Researcher: A tryptophan on a loop marks one edge of this site, beside a helix with several hydrophobic side chains. The target is a thioesterase from Streptomycetaceae.

Its sequence is: MAEPYAPATGWFLGLCGPLEVDGDAARAELVLPAGDLTGAGPLIAVEAMHQIACRLAARARGANRCVPARIDELEITDEAVAPAGAVLEARLLRSGRLSTVRASLSVQGRVHSSATVRTQEVT

The starting minibinder, 79 residues long, is: SKEERLRRIAEPIVEWAKIYKGVELGLSVILKIMKAMGIGKDTADDIYKLLEDFEFKDEDAEKLADKIAKLLEKDEEDN

Modelled complex:
């Protein structure tokens, strides 16, 4: 399977677990790295939303790789991201070489963050 | 330690800059995220300028993360 968007290196590589895809929608568990994550919650949330969005867009296109190009309607709470009960969801709104994905992170059943992610297919 | 924690925050910012410098509206997203993290405006602007000036193909990204971590440390002292 082609490698979807992921950061090249770093402790936050692979924040988005395996995708469960149903049509235009995807769901995945958030995968947190070990160590002290104090203060990193918003960074983790946005990166995870980028990852699920790019993976869904790439799957819909049969593409090797999509990268984030833009983020709109970004809403983030300042709450900590819990080590358990964190779920990523995404819905493909438009598929193409430029795709639009609505993504969210929920923690313990409450929405922590959401965004509209624009992705660009890399050929 | 405090230094380790701040370095762990700085590293993702550098990784994001690697991605976003090549795309439209790139580094401005990092400003939004830093504001959501509660980072002070002056510190966020300083980090943004470091990222804007940095040449990833020719320069040491680890030194950039060190500089960002120091700015974050100063920001916490000012809060």
């Amino acid at each position: 399977m082609a490698e979807p968007y992921a950061p090249a290196t770093g402790w936050f590589l692979g924040l988005c677990g395996p995708l469960e895809v149903d049509g235009d929608a995807a769901r995945a568990e958030l995968v947190l790295p070990a160590g002290d994550l104090t203060g990193a919650g918003p960074l983790i949330a946005v990166e995870a939303m980028h990852q699920i969005a790019c993976r869904l867009a790439a799957r819909a296109r049969g593409a090797n790789r999509c990268v984030p190009a833009r983020i709109d309607e970004l809403e983030i709470t300042d709450e900590a991201v819990a080590p358990a009960g964190a779920v990523l969801e995404a819905r493909l709104l438009r598929s193409g070489r430029l795709s639009t994905v609505r993504a969210s992170l929920s923690v313990q059943g409450r929405v922590h963050s959401s965004a509209t992610v624009r992705t660009q297919e890399v050929t | 330690s405090k230094e380790e924690r701040l370095r762990r925050i700085a590293e993702p910012i550098v990784e994001w800059a690697k991605i976003y410098k090549g795309v439209e509206l790139g580094l401005s997203v990092i400003l939004k995220i830093m504001k959501a993290m509660g980072i002070g405006k002056d510190t966020a602007d300083d980090i943004y300028k470091l990222l804007e000036d940095f040449e990833f193909k020719d320069e040491d990204a680890e030194k950039l993360a060190d500089k960002i971590a120091k700015l974050l440390e100063k920001d916490e002292e000012d809060n």

How do they meet?

Modeller: Every structure and binding verdict here comes from computation rather than experiment. The binder's first helix lies across target Trp11, Phe12, Leu43, Val46, Glu47 and His50. Its second helix covers target Pro42 and reaches Ile71, Leu74 and Ile76. Each candidate is compared with the reference, the best design so far.

Researcher: What happens with binder Trp16 to Val, in the first helix?

Modeller: Predicted binding is about unchanged, so Trp stays. Trp rests against target Leu43, Val46 and Glu47 and hydrogen-bonds to that glutamate. Val touches target Phe12 instead, while binder Ile13 settles against target Leu43, perhaps offsetting the loss.

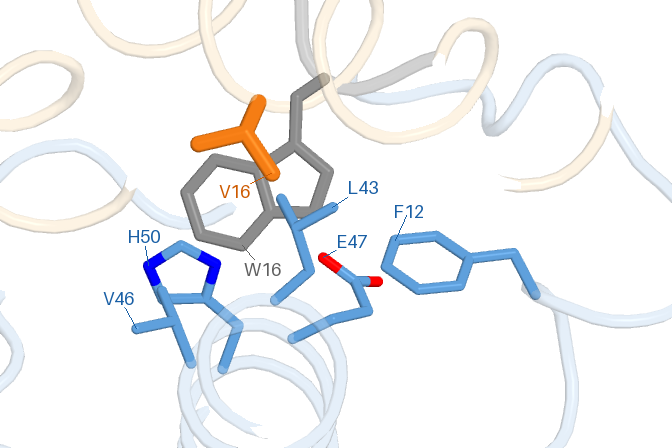
Trp16 to Val, with the old side chain gray, the new one orange, and target Phe12, Leu43, Val46, Glu47 and His50 blue. Each close-up shows one of several predicted models, with close polar atoms joined by dashes; the text follows the consensus of the predictions, so the two can differ.

Researcher: And Ile13 to Glu, in the same helix?

Modeller: It ranks far worse and is dropped. Ile only grazes target Leu43, yet with Glu the binder cannot be placed reliably. That light contact hardly explains the result, though a charge may be poorly tolerated so near a hydrophobic surface.

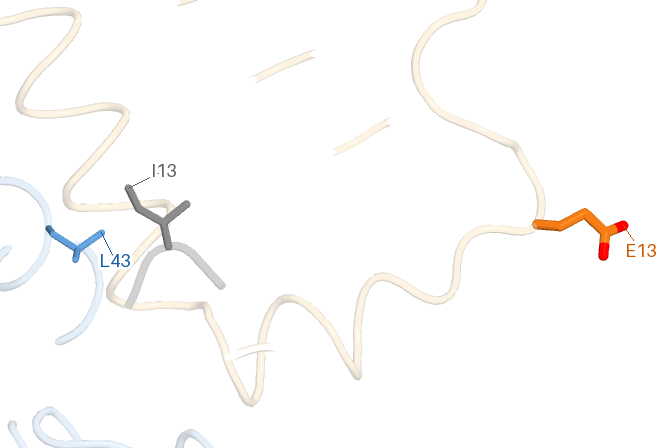
Ile13 to Glu, overlaid on the earlier pose beside target Leu43.

Researcher: What about binder Trp16 to Phe?

Modeller: This candidate ranks better and becomes the reference. Phe keeps the contacts with target Leu43, Val46 and Glu47 and adds His50, while binder Ile13 again meets target Leu43. The hydrogen bond to Glu47 goes, suggesting that the ring's fit matters more in this setting.

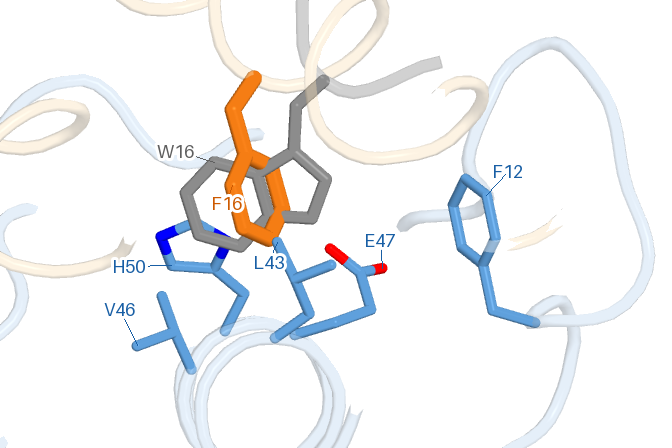
Trp16 to Phe among target Phe12, Leu43, Val46, Glu47 and His50.

Researcher: In the binder's second helix, how does Ile33 to Lys fare?

Modeller: Predicted binding is greatly reduced. Ile sits against target Pro42, Leu43 and Val46, whereas Lys yields no dependable arrangement of the complex. This nonpolar patch probably cannot repay the cost of taking a charged group out of water.

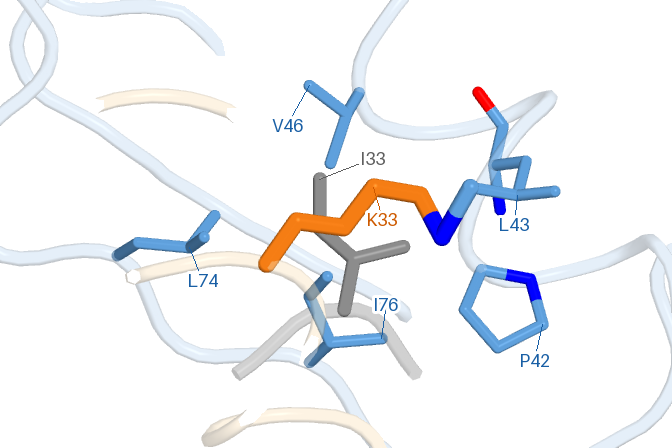
Ile33 to Lys near target Pro42, Leu43 and Val46.

Researcher: And Ile33 to Val?

Modeller: It ranks worse, so Ile stays. Val still touches target Pro42 and Leu43 but loses Val46. Being one carbon smaller, it seems to offer suitable chemistry with too little reach.

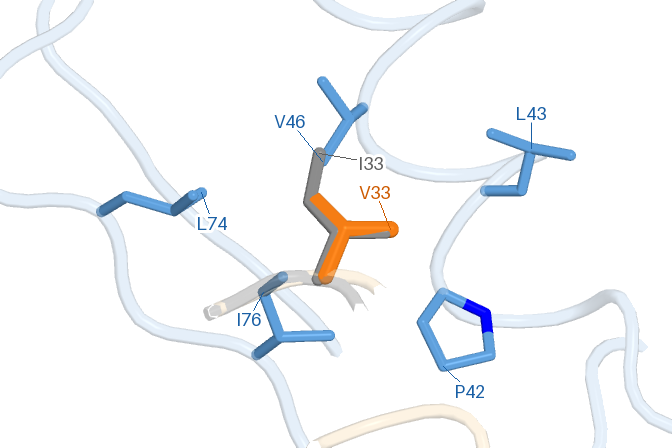
Ile33 to Val near target Pro42, Leu43 and Val46.

Researcher: What does Pro12 to Arg do in the binder's first helix?

Modeller: Predicted binding is greatly improved, and Arg is carried forward. Pro touches target Trp11, Phe12 and Leu43. Arg lies against Trp11 and hydrogen-bonds to the backbone of target Asp36, and the binder shifts. Binder Arg8 takes over from Arg5 in a salt bridge to that aspartate, binder Ile19 reaches target Phe12, and binder Tyr20 bonds to target Glu47. The gain may come from this reseating, or partly from removing a proline, which interrupts a helix's backbone hydrogen bonds.

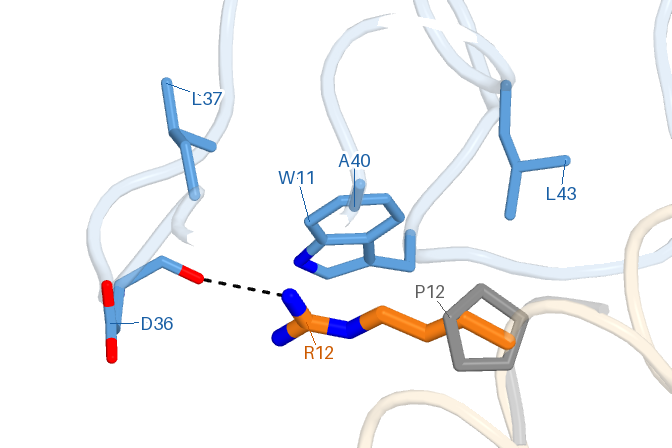
Pro12 to Arg near target Trp11, Asp36 and Leu43, with the old binder overlaid on the new pose.

Researcher: Farther along that helix, what about Tyr20 to Lys?

Modeller: The replacement ranks better and joins the reference. Tyr hydrogen-bonds to target Glu47 and His50. Lys keeps the bond and the packing with His50 and makes a salt bridge with Glu47, so charge pairing is a plausible source of the gain. Binder Glu24 also gains a backbone hydrogen bond with target Ala69 and contact with target Arg70, although binder Arg12 loses its bond to target Asp36.

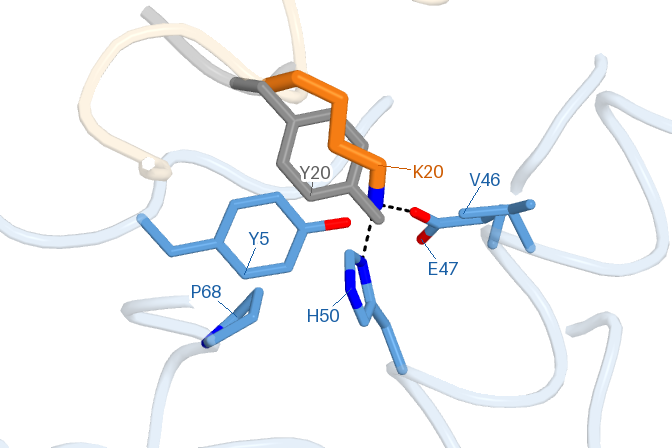
Tyr20 to Lys beside target Glu47, His50 and Pro68.

Researcher: How does binder Ala36 to Tyr do, in the second helix?

Modeller: Predicted binding is reduced, and Ala remains. Ala nestles against target Pro42 and Ile76. Tyr keeps both, adds target Leu74 and Glu75, and hydrogen-bonds to the Leu74 backbone. Elsewhere contacts rearrange, and binder Glu24 loses its bond to target Ala69. Accommodating a larger side chain may cost more than the added contacts return.

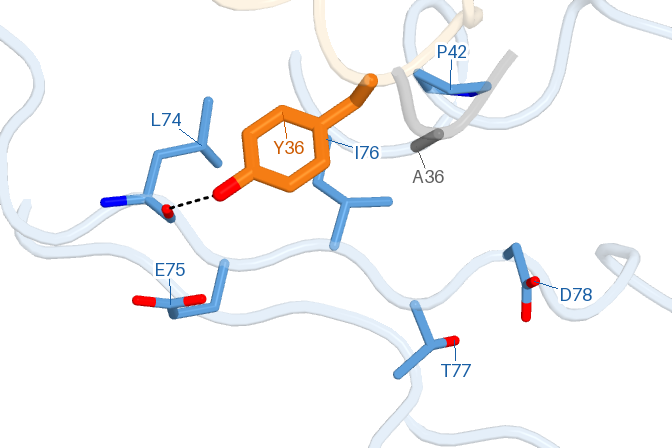
Ala36 to Tyr with target Pro42, Leu74, Glu75 and Ile76.

Researcher: And Asp53 to Ala, in the binder's third helix?

Modeller: It ranks about the same and is not kept. Neither residue has a lasting contact with the target, and extra packing between binder Lys20 and target Glu47 brings no evident benefit.

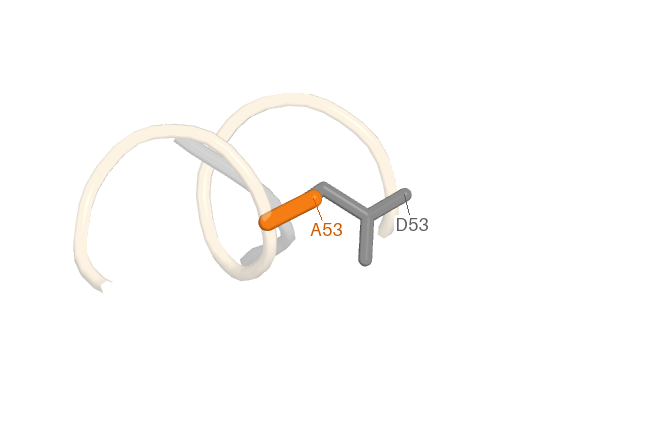
Asp53 to Ala, with no target residue close enough to draw.

Researcher: What about Ala61 to Met, in the fourth helix?

Modeller: Predicted binding is essentially unchanged, so the reference stands. Binder Glu15 picks up a contact with target Thr9, but neither Ala nor the longer Met steadily engages the target.

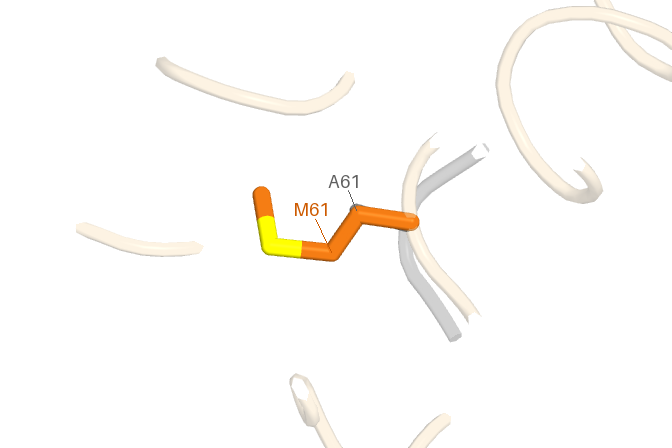
Ala61 to Met, with no target residue nearby.

Researcher: Back in the second helix, what comes of Met37 to Leu?

Modeller: That candidate ranks worse and is set aside. Both side chains touch target Pro42 and Leu43, so the contacts leave the difference unexplained. Flexible, unbranched Met may follow this surface more closely.

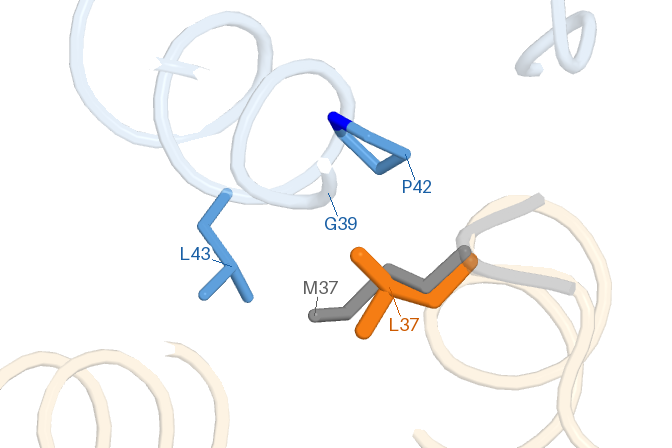
Met37 to Leu beside target Gly39, Pro42 and Leu43.

Researcher: And binder Ala36 to Ile?

Modeller: Predicted binding is reduced. Ile meets the same partners as Ala, target Pro42 and Ile76. Taken with the Tyr result, this suggests that the helix approaches too closely here to welcome extra bulk, and Ala is retained.

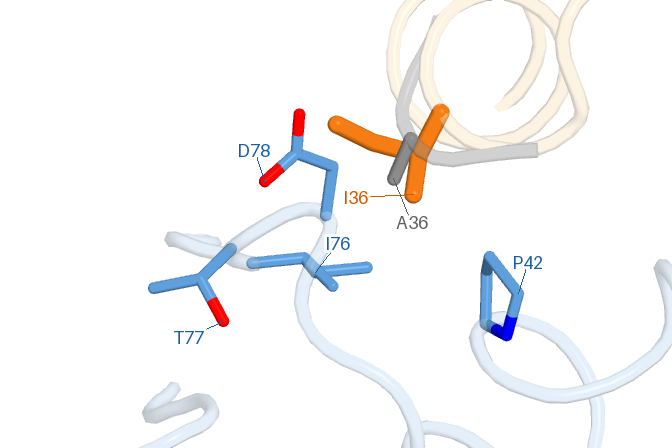
Ala36 to Ile beside target Pro42 and Ile76.

Researcher: How does Glu73 to Val fare in the binder's fourth helix?

Modeller: It ranks level with the reference, which keeps Glu. The position has no stable target contact before or after, which may be why losing the charge matters little.

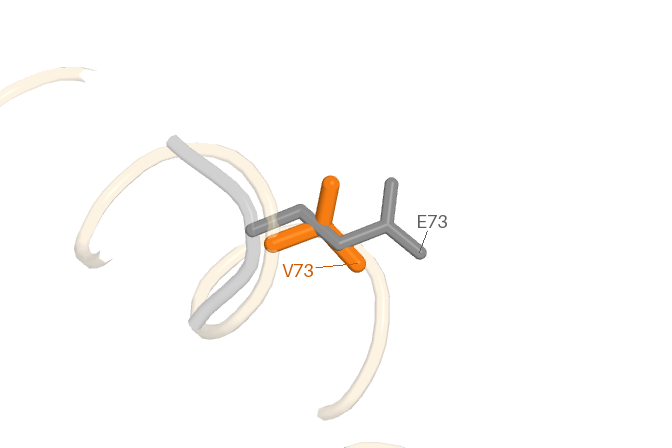
Glu73 to Val, with no target residue in range.

Researcher: What about Val29 to Asn, in the second helix?

Modeller: Predicted binding is about unchanged, and Val stays. Val leans on target Ile71, while Asn hydrogen-bonds to that residue's backbone and touches target Leu74. A polar side chain appears tolerable here when it finds a backbone partner.

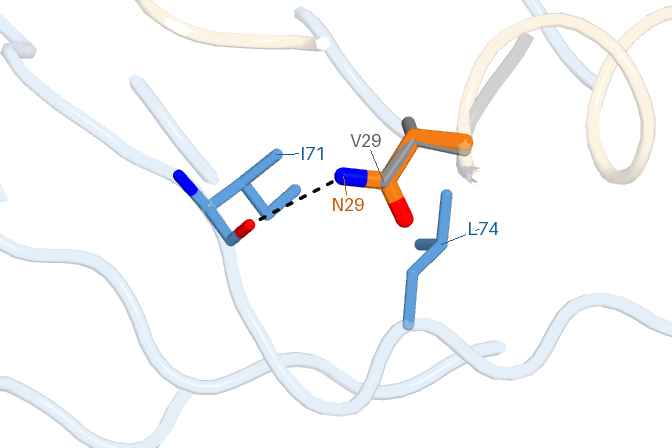
Val29 to Asn with target Ile71 and Leu74.

Researcher: In the loop between the binder's first two helices, what does Glu24 to Arg do?

Modeller: The candidate ranks about the same and is not adopted. Glu lies against target Arg70 and shares a backbone hydrogen bond with target Ala69. Arg gives up both and brings a like charge near Arg70. The contacts do not explain why this carries no clear penalty.

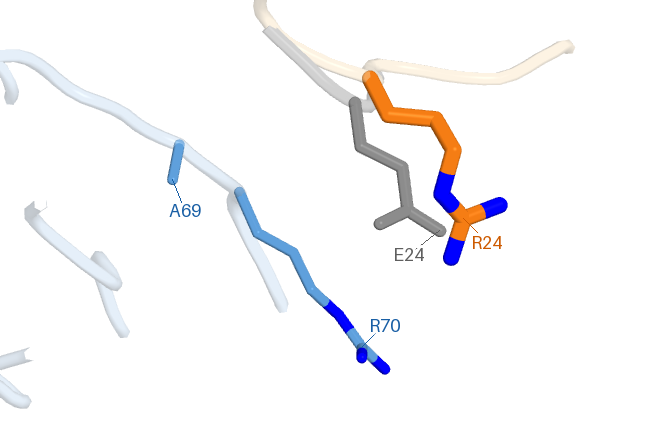
Glu24 to Arg beside target Ala69 and Arg70.

Researcher: And binder Phe16 to Trp, in the present reference?

Modeller: Predicted binding is roughly unchanged, so Phe remains. Both rings contact target Phe12, Leu43 and Val46, and Trp adds a hydrogen bond to the Leu43 backbone. Phe's earlier advantage is absent with binder Arg12 and Lys20 in place, suggesting that the preference depends on the surroundings.

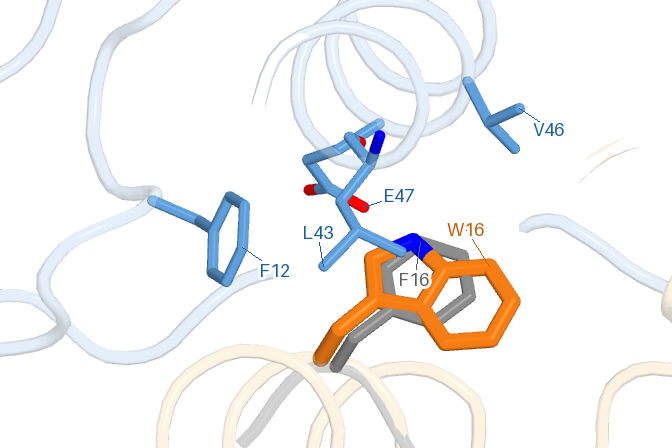
Phe16 to Trp among target Phe12, Leu43, Val46 and Glu47.

Researcher: What happens with binder Glu24 to Ala?

Modeller: It ranks alongside the reference, and Glu stays. Ala loses the contact with target Arg70 but preserves the backbone bond to target Ala69, which needs no particular side chain. Together with the Arg replacement, this implies that the side chain contributes little.

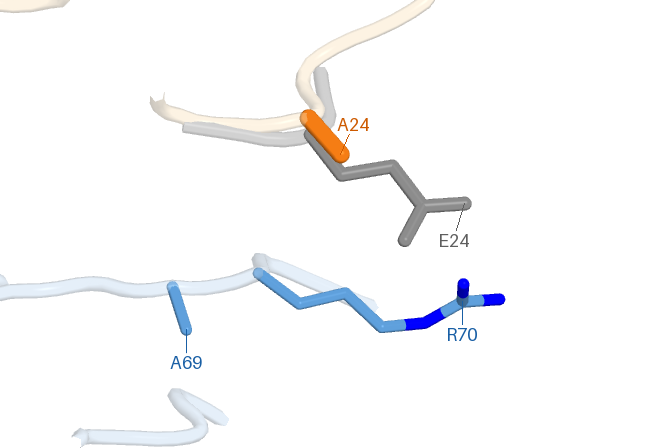
Glu24 to Ala beside target Ala69 and Arg70.

Researcher: And Leu25 to Lys, in the same loop?

Modeller: This one ranks worse and is discarded. Leu only brushes target Ile71, and Lys scarcely reaches target Ala69. However, neighbouring binder Glu24 loses its hold on target Ala69 and Arg70, and binder Ile19 leaves target Glu47. Although binder Ile33 gains some packing, Leu may be helping to shape the loop for this surface.

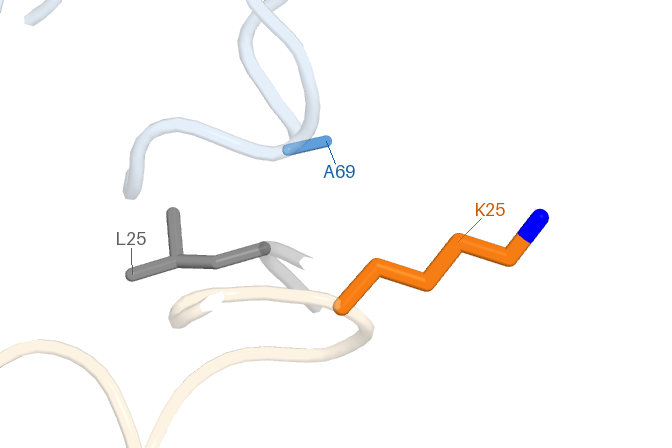
Leu25 to Lys near target Ala69, with the old binder overlaid on the new pose.

Researcher: How does binder Phe16 to Ile compare?

Modeller: Predicted binding is sharply reduced, so Phe is kept. Where the ring sits against target Phe12, Leu43 and Val46, Ile makes only glancing contact with the latter two. The binder shifts, its Arg12 leaving target Trp11 and its Glu15 and Ile19 leaving target Phe12, while its Arg5 engages target Trp11 and Asp36. The ring seems to support this particular pose, since the starting design tolerates Val here.

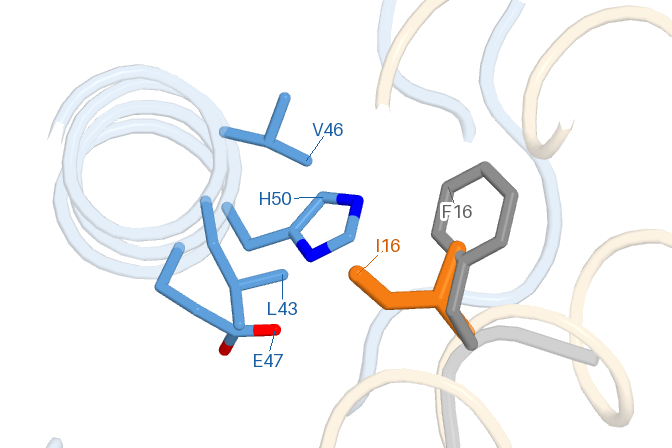
Phe16 to Ile near target Leu43, Val46, Glu47 and His50, with the old binder overlaid on the new pose.

Researcher: Which design ranks best overall?

Modeller: The one combining Pro12 to Arg, Trp16 to Phe and Tyr20 to Lys. It ranks far better than the start, and its interface is predicted with confidence.

Its sequence is: SKEERLRRIAERIVEFAKIKKGVELGLSVILKIMKAMGIGKDTADDIYKLLEDFEFKDEDAEKLADKIAKLLEKDEEDN

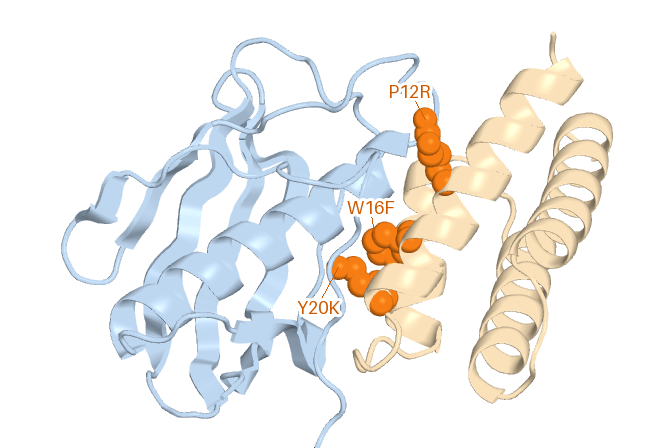
The final complex, with the target pale blue, the binder pale orange, and the changed side chains Arg12, Phe16 and Lys20 as orange spheres.

Researcher: So what does this target want from a binder?

Modeller: The predictions favor a hydrophobic centre flanked by positive side chains. On the binder's first helix, that means an aromatic ring at 16, Phe or Trp, against target Phe12, Leu43 and Val46. To one side, binder Arg12 rests on target Trp11 and binder Arg8 pairs with target Asp36. To the other, binder Lys20 meets target Glu47 and His50.

On the second helix, they favor closely fitted nonpolar residues around target Pro42, Leu43, Val46 and Ile76: Ile at 33, small Ala at 36 and flexible Met at 37. Binder positions 24 and 29 are more forgiving, and the replacements at 53, 61 and 73 offer no gain.

The changes to avoid in the binder are Glu at 13, Lys at 25 or 33, a shorter side chain at 33, bulk at 36, Leu at 37 and, with Arg12 and Lys20 present, trading the ring at 16 for Ile.